# Nanobody replacements against a GFA family protein

The target is a GFA family protein from Gammaproteobacteria.

Target sequence: MESQHAQGRCLCGAVRFTLRGALPAIYQCHCSECRKITGSAHNASCIVPTDGFTWVQGEDSVTSYVHDSGYRSHFCSRCGSPAPNLMRNGQYFWVPAGALDDTGGMKVKAHLCVSSRASWEATAADGRQFDDVPPFDELISILGDSR

Starting nanobody, numbered sequentially: EVQLLESGGGLVQAGDSLRLSCAASGRTFLIEAMGWFRQAPGKEREFVAAIGVQRSSAYYADSVKGRFTISRDNAKNTVYLQMNSLKPEDTAIYYCAAGRYWSARLVRRADEYDYWGQGTQVTVSS

In silico complex, binder last:
Amino acid sequence: MESQHAQGRCLCGAVRFTLRGALPAIYQCHCSECRKITGSAHNASCIVPTDGFTWVQGEDSVTSYVHDSGYRSHFCSRCGSPAPNLMRNGQYFWVPAGALDDTGGMKVKAHLCVSSRASWEATAADGRQFDDVPPFDELISILGDSR
Amino acid sequence: EVQLLESGGGLVQAGDSLRLSCAASGRTFLIEAMGWFRQAPGKEREFVAAIGVQRSSAYYADSVKGRFTISRDNAKNTVYLQMNSLKPEDTAIYYCAAGRYWSARLVRRADEYDYWGQGTQVTVSS
């Protein structure tokens, strides 16, 4: 097998990116802001090292918005699909798991904010469970380095 | 909320340079975009330049491209406009603006910015 990588895109294809290295692990955040932003029960996410992330096209097609709470959303300006963004320290990219085309081998390793979980959600028991958001270094350790 | 304070305006001769500064204070975490607009007497406010807080991309009006440079200092929550090779037609009140959106399509539109400074006068004599 050549170098491992995954490809991702927004629904309309204007935004495209690749991840290099091992398949990323997934976490799901069940907080109310993540539910509102996604229109779903959680925000399923990957965190990858910056040197393993490449924009193929459409970085300028991504709109960014900061909400009153400080929560930031990033999405394709054409179709509204969630899009990747740099984490504050510049060392990582946040990647919406649903944007990835290849889902084989990916596992959910953490659930955040389970105390805020939607009452209608049925969840798998796999992965670590947190009532709130753990420290970033702890989350990264659980997810592993996907380089 | 967010307050913006411009400085650096003044009277200069054609060909001179000026550097405008805009310091943001208050709830600065609400900013994704910062930019400069200008308004000459009897004219509508027009876009000059903009830069994203989390991205390095900058956009310029065609009339200033190559002469003006926008930059930011995130540690000071400050954006700068370096204006070189000034012309009399650059005479205007220059306004700093900040917004909660960063979008390449919309960054040139004044109505997409949420916070505005009081303006600083730039006058370029021939």
């Amino acid at each position: 097998m050549e170098s491992q990588h995954a490809q991702g895109r927004c629904l309309c294809g204007a935004v495209r990116f690749t991840l290099r290295g091992a398949l990323p692990a997934i976490y799901q955040c069940h907080c109310s802001e993540c539910r509102k932003i996604t229109g779903s029960a959680h925000n399923a996410s990957c965190i990858v090292p910056t040197d393993g992330f490449t924009w193929v096209q459409g970085e300028d097609s991504v709109t960014s918005y900061v909400h009153d709470s400080g929560y930031r959303s990033h999405f394709c300006s054409r179709c509204g699909s969630p899009a990747p963004n740099l984490m504050r320290n510049g060392q990582y990219f946040w990647v919406p798991a649903g944007a990835l085309d290849d889902t084989g081998g990916m596992k959910v390793k953490a659930h955040l904010c389970v105390s805020s979980r939607a009452s209608w959600e049925a969840t798998a028991a796999d992965g670590r469970q947190f009532d709130d958001v753990p420290p970033f270094d702890e989350l990264i350790s659980i997810l592993g380095d996907s380089r | 909320e967010v307050q913006l304070l411009e400085s650096g305006g003044g009277l200069v001769q054609a060909g001179d340079s000026l550097r405008l500064s805009c310091a943001a204070s208050g709830r600065t975490f609400l900013i994704e975009a910062m930019g400069w607009f200008r308004q000459a007497p009897g004219k509508e406010r027009e876009f000059v330049a903009a830069i994203g807080v989390q991205r390095s991309s900058a956009y310029y009006a065609d009339s200033v491209k190559g002469r003006f440079t926008i930059s930011r200092d995130n540690a000071k929550n400050t954006v700068y406009l370096q204006m070189n090779s000034l012309k009399p037609e650059d005479t205007a009140i220059y306004y700093c603006a900040a917004g909660r959106y960063w979008s390449a399509r919309l960054v040139r539109r004044a109505d997409e910015y949420d916070y505005w400074g009081q303006g600083t006068q730039v006058t370029v004599s021939s």

All structures and binding outcomes here are computed predictions, not laboratory measurements.

## Round 1: What follows from the binder replacements L to I at position 30 and W to Y at position 102?

Prediction: The variant comes out far behind the starting design, which remains the current lead. Originally, L30 rests against target D68, and W102 makes a backbone hydrogen bond with target S64. The variant has no reliable pose, and neither replacement can be singled out.

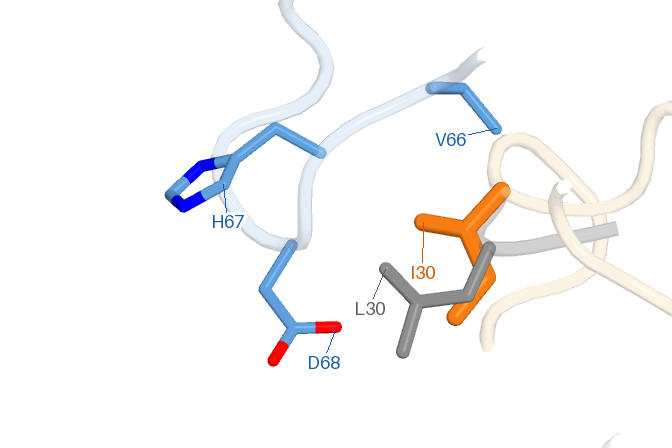
L to I at position 30 near target V66, H67 and D68, with the old side chain gray, the new one orange and target residues blue. Throughout, dashed lines are the polar contacts of just the one model drawn; only those that persist from model to model count as bonds in the text.

## Round 2: What about E to T at position 32 and R to Q at position 100?

Prediction: Binding is expected to be much weaker than the current lead's. E32 lies along target S64, Y65 and V66 and forms a salt bridge with R72. R100 bonds to target Y65 and V66 and pairs with D68. Removing both charges may explain why no convincing complex emerges.

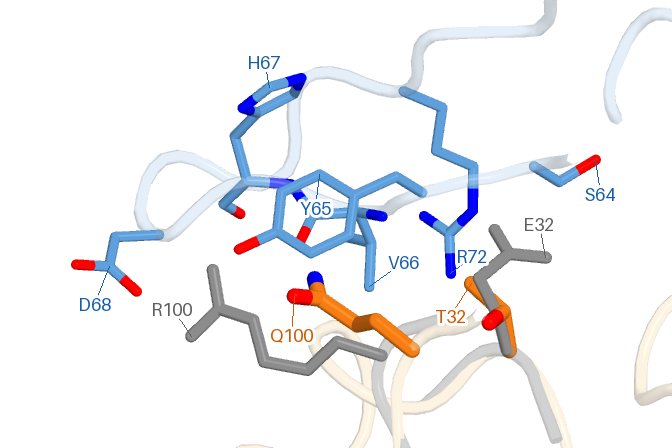
E to T at position 32 and R to Q at position 100, overlaid on the earlier pose near target V66, D68 and R72.

## Round 3: How do R to Y at position 55 and Y to H at position 101 fare?

Prediction: Predicted affinity is far lower. In the current lead, R55 hydrogen-bonds to target S64 and the V62 backbone, while Y101 leans on target Y65. The variant's placement is uncertain, so either replacement could be responsible.

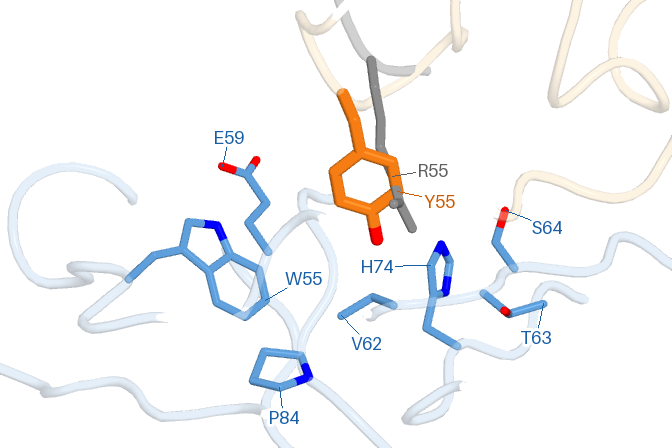
R to Y at position 55 near target E59, V62 and S64.

## Round 4: What comes of R to H at position 55 and S to D at position 103?

Prediction: Predicted binding is improved, and this becomes the current lead. H55 still touches target V62 and bonds to S64, but its backbone partner switches from V62 to E59. D103 adds a hydrogen bond to target T63, which serine only rested against; a carboxylate is a good acceptor for threonine's hydroxyl.

Elsewhere, binder R27 gains a salt bridge with target D68 and binder Q54 reaches H74 and L86, while binder R100 loses a bond to the V66 backbone. The replacements share the credit.

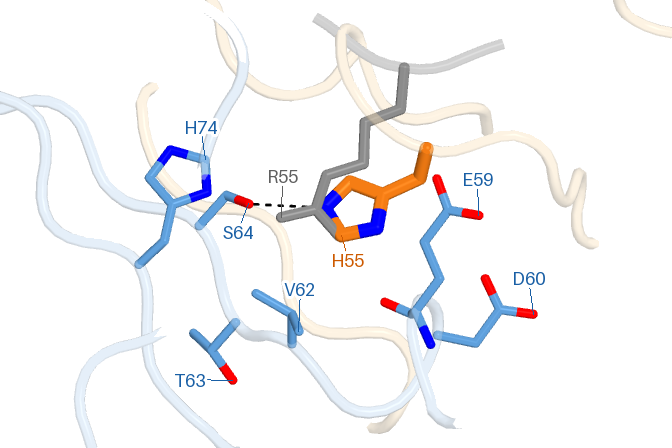
R to H at position 55 near target E59, V62 and S64.

## Round 5: What does H to D at position 55 do?

Prediction: This replacement is expected to reduce affinity sharply. H55 bonds to target S64 and the E59 backbone, whereas the aspartate variant finds no dependable pose. A negative charge is probably unwelcome so near the target's acidic E59 and D60.

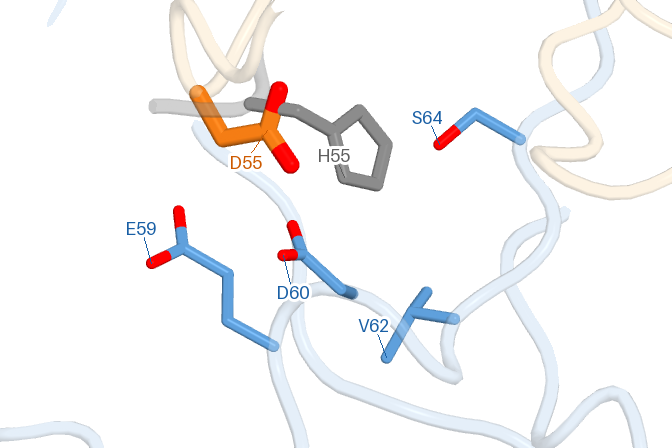
H to D at position 55, overlaid on the earlier pose near target E59, D60 and S64.

## Round 6: How about Y to R at position 59 and Y to G at position 101?

Prediction: The pair comes out far behind in the prediction. Y59 only grazes target D60, while Y101 lies against target T63 and Y65. Glycine removes that side chain and may loosen CDR3, but without a trustworthy pose the cause stays open.

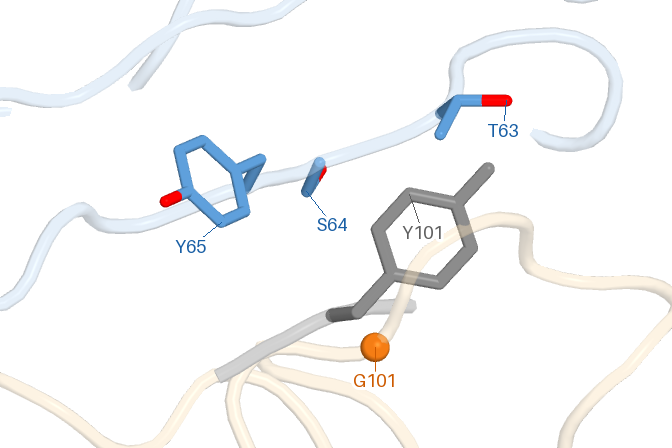
Y to G at position 101, overlaid on the earlier pose near target T63 and Y65.

## Round 7: What follows from I to G at position 31, S to N at position 56, R to K at position 100 and D to E at position 103?

Prediction: Predicted binding is greatly reduced, with no settled pose. I31 and S56 are marginal contacts, whereas R100 sits against target V66 and D103 bonds to target T63. Lysine and glutamate preserve charge but alter shape and reach, which may matter, though no replacement is isolated.

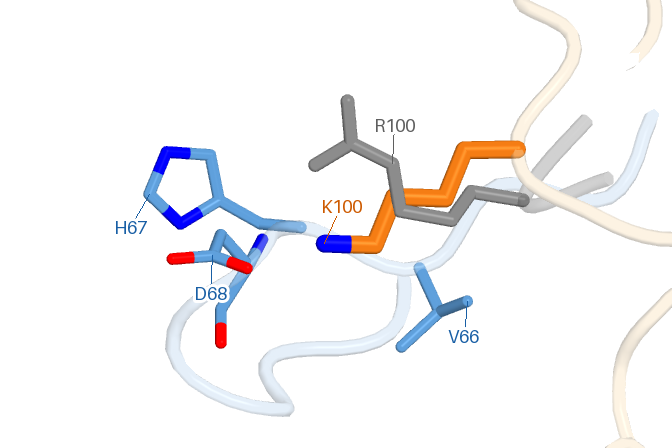
R to K at position 100, overlaid on the earlier pose near target V66 and D68.

## Round 8: What happens with I to T at position 31 and E to I at position 32?

Prediction: Affinity is predicted to fall steeply. I31 merely brushes target V66 and R72, but E32 pairs with R72 and now also hydrogen-bonds to target H74. Isoleucine can do neither, a plausible reason why the variant cannot be placed reliably.

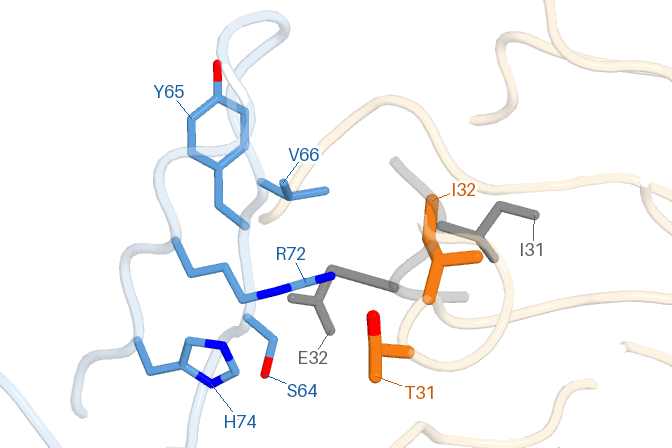
I to T at position 31 and E to I at position 32, overlaid on the earlier pose near target V66, R72 and H74.

## Round 9: How do R to Q at position 27 and Y to K at position 59 compare?

Prediction: Predicted binding is essentially unchanged, so the current lead stays. Q27 gives up arginine's salt bridge and hydrogen bond to target D68. K59 turns a faint contact with target D60 into a salt bridge. The effects may cancel, or both may be small.

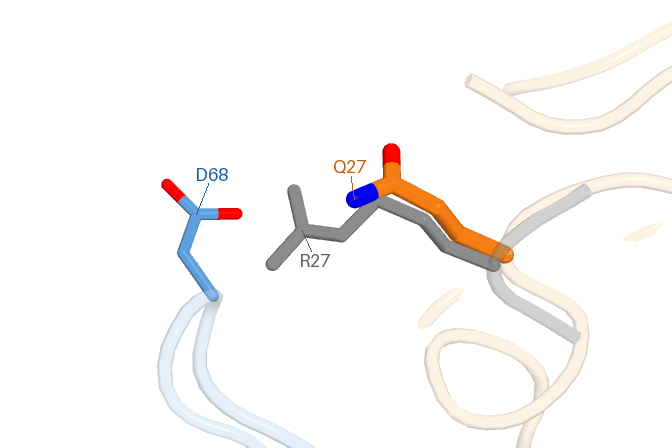
R to Q at position 27 near target D68.

## Round 10: What about Y to F at position 101 and D to N at position 103?

Prediction: The variant comes out far behind in the prediction, lacking a credible pose. Y101, beside target T63 and Y65, loses its hydroxyl, and D103, bonded to T63, loses its charge. The contacts do not explain so large an effect from such modest changes.

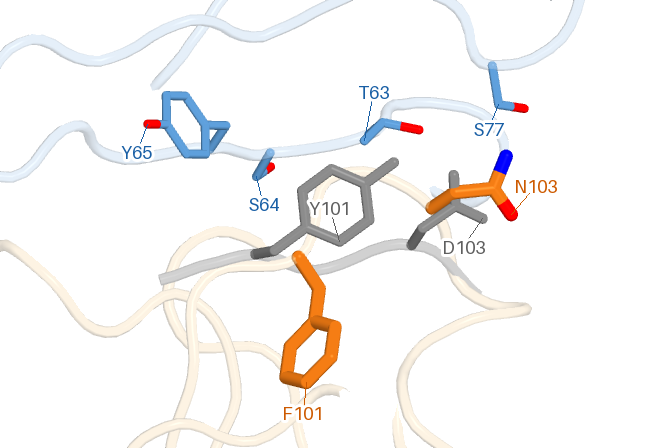
Y to F at position 101 and D to N at position 103, overlaid on the earlier pose near target T63 and Y65.

## Round 11: What comes of F to R at position 29, Y to I at position 59, R to N at position 100 and A to S at position 104?

Prediction: Predicted affinity is much lower. In the current lead, F29 covers target G70 and its backbone bonds to R72, R100 meets target V66, and Y59 and A104 skim target D60. No clear complex forms, and the causes cannot be separated here.

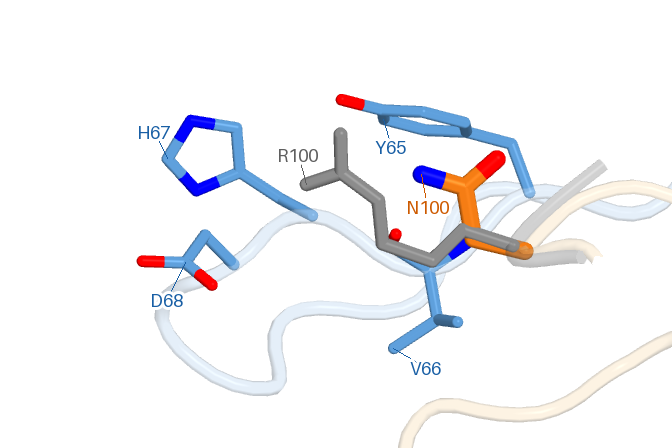
R to N at position 100, overlaid on the earlier pose near target Y65, V66 and D68.

## Round 12: What does R to N at position 100 do alone?

Prediction: It is expected to reduce affinity severely, again leaving no reliable pose. Asparagine could in principle keep R100's backbone bond with target V66, so the side chain probably matters. Arginine offers a long surface against V66 and a positive charge near target D68.

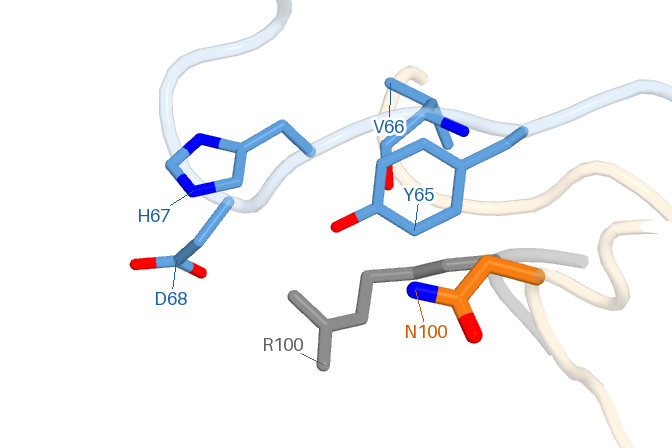
The lone R to N replacement at position 100, overlaid on the earlier pose near target V66 and D68.

## Round 13: How does E to L at position 32 fare?

Prediction: Predicted binding is drastically reduced, and the pose is uncertain. Leucine is roughly glutamate's size but cannot make its polar bonds with target R72 and H74. Together with the threonine and isoleucine variants, this suggests that the site needs the carboxylate.

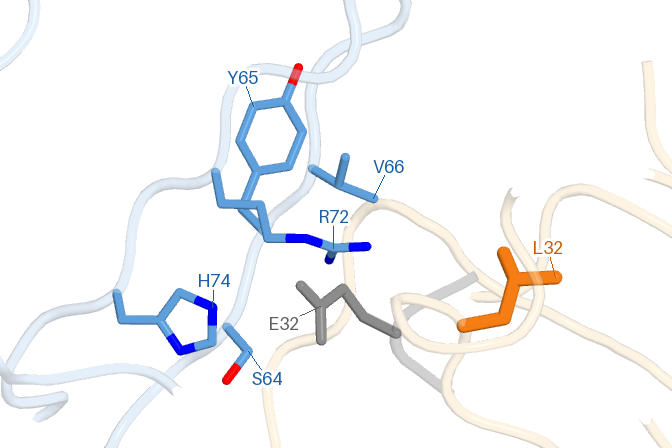
E to L at position 32, overlaid on the earlier pose near target R72 and H74.

## Round 14: What happens with Y to E at position 101?

Prediction: The variant falls far behind the current lead in the prediction. Y101 rests on target T63 and Y65, while the glutamate variant has no convincing placement. A negative charge may be poorly accommodated against these uncharged residues.

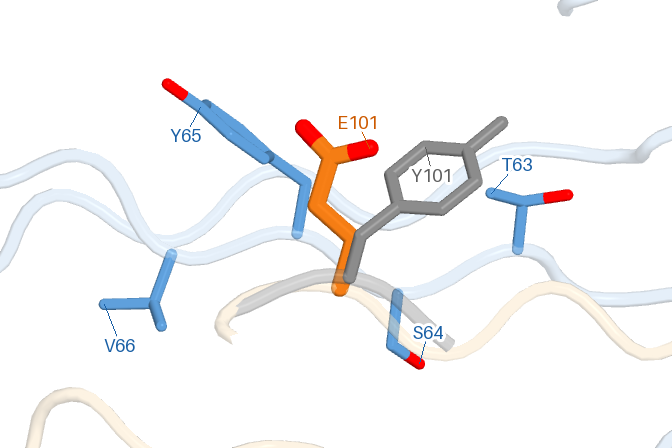
Y to E at position 101, overlaid on the earlier pose near target T63 and Y65.

## Round 15: What follows from F to V at position 29, Q to A at position 54, Y to K at position 59 and D to T at position 103?

Prediction: Predicted affinity is lower. V29 only skims the target G70 and R72 that phenylalanine engaged, A54 loses target H74 and L86, and K59 finds no lasting partner this time. T103 keeps the bond to target T63 and adds contact with S61.

Binder R27 loses its D68 salt bridge and H55 its E59 bond, while R100 and A104 gain contacts with target V66 and D60, respectively. The losses seem to outweigh the gains.

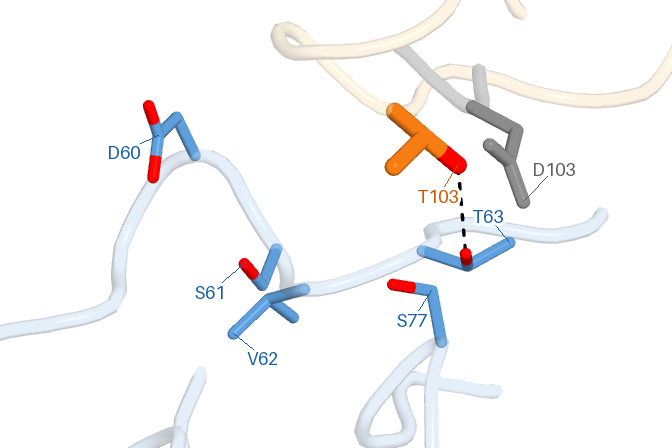
D to T at position 103 near target S61 and T63.

## Round 16: What does Y to T at position 101 do?

Prediction: The replacement is expected to enhance affinity, and it joins the current lead. Threonine only lightly touches target T63, S64 and Y65, where tyrosine made fuller contact with T63 and Y65. Binder F29 also loses its bond to target R72, and Q54 its packing against H74 and L86.

The contacts do not explain the gain. Threonine's small, branched side chain may favor an extended CDR3 backbone alongside the target strand.

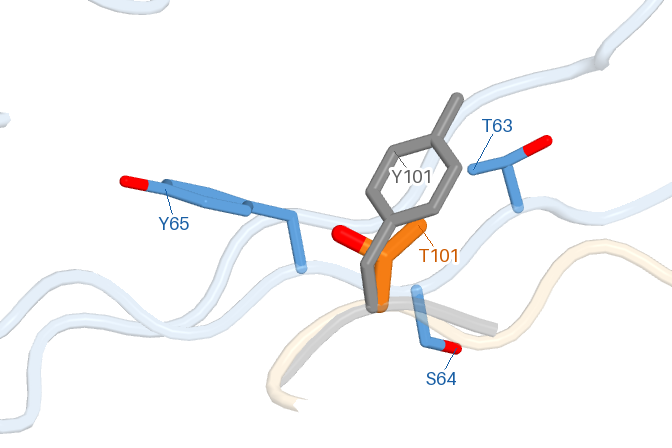
Y to T at position 101 near target T63, S64 and Y65.

## Round 17: How about F to T at position 29, Q to Y at position 54, H to R at position 55 and Y to H at position 59?

Prediction: The variant comes out ahead in the prediction and becomes the current lead. F29's backbone by now bonds to target R88; T29 keeps that bond and rests on R88 instead of G70. Y54 gives up glutamine's bond to target H74 but spreads across R72, L86 and R88, where an aromatic ring suits both leucine and arginine.

R55 keeps the bond to target S64 and reaches the E59 and V62 backbones. H59 preserves the bond tyrosine has by now formed with target D60. No single replacement can claim the gain.

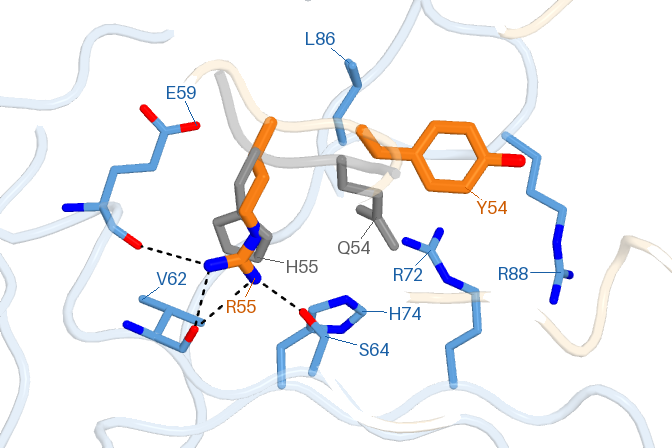
Q to Y at position 54 and H to R at position 55 near target E59, V62, R72, L86 and R88.

## Round 18: What happens with W to Y at position 102?

Prediction: Predicted affinity is about the same, and the current lead keeps W102. Tyrosine retains the backbone bond with target S64 and gains a hydrogen bond to D60, while binder H59 loses its own. This casts suspicion on L to I at position 30 in round 1, although the surrounding binder has since changed.

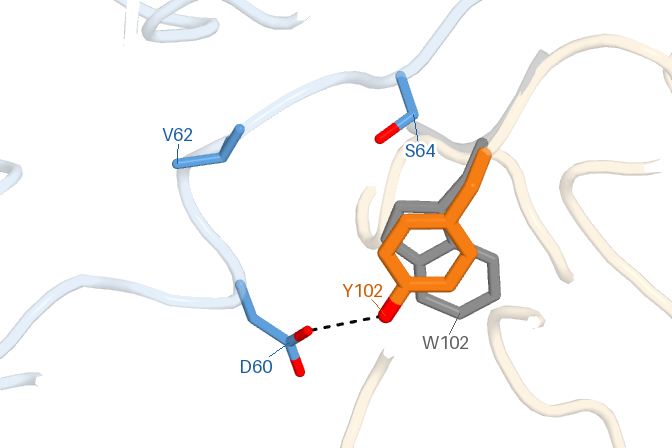
W to Y at position 102 near target D60, V62 and S64.

## What does this target want from a binder?

The best design comes from round 17 and is far ahead of the start in predicted binding, with a confidently modelled interface. It carries the new T29, Y54, H59, T101 and D103, and has returned to R55.

Final sequence: EVQLLESGGGLVQAGDSLRLSCAASGRTTLIEAMGWFRQAPGKEREFVAAIGVYRSSAHYADSVKGRFTISRDNAKNTVYLQMNSLKPEDTAIYYCAAGRTWDARLVRRADEYDYWGQGTQVTVSS

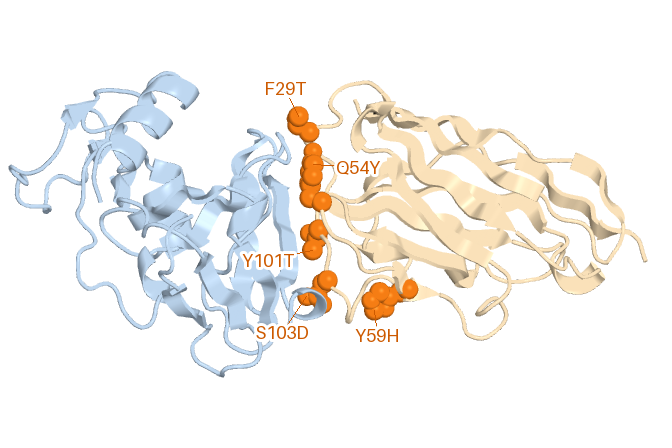
The final complex, with the target pale blue, the binder pale orange and side chains that differ from the start as orange spheres.

The predictions favor a CDR3 that runs along the target's T63 to V66 strand, with backbone bonds from binder positions 100 and 102. They favor arginine at 100, near target D68, and glutamate at 32, paired with target R72; every variant replacing either falls far behind.

At binder position 101, threonine is preferred to tyrosine, while 102 accepts tryptophan or tyrosine. Position 55 suits a hydrogen-bond donor, arginine or histidine, facing target E59, V62 and S64. With less certainty, because they arrive alongside other replacements, the predictions favor aspartate at 103 for target T63, tyrosine at 54 for R72, L86 and R88, threonine at 29 for R88, and a polar partner at 59 for D60.

The clearest choices to avoid, each predicted to be damaging alone, are leucine at 32, asparagine at 100, aspartate at 55 and glutamate at 101.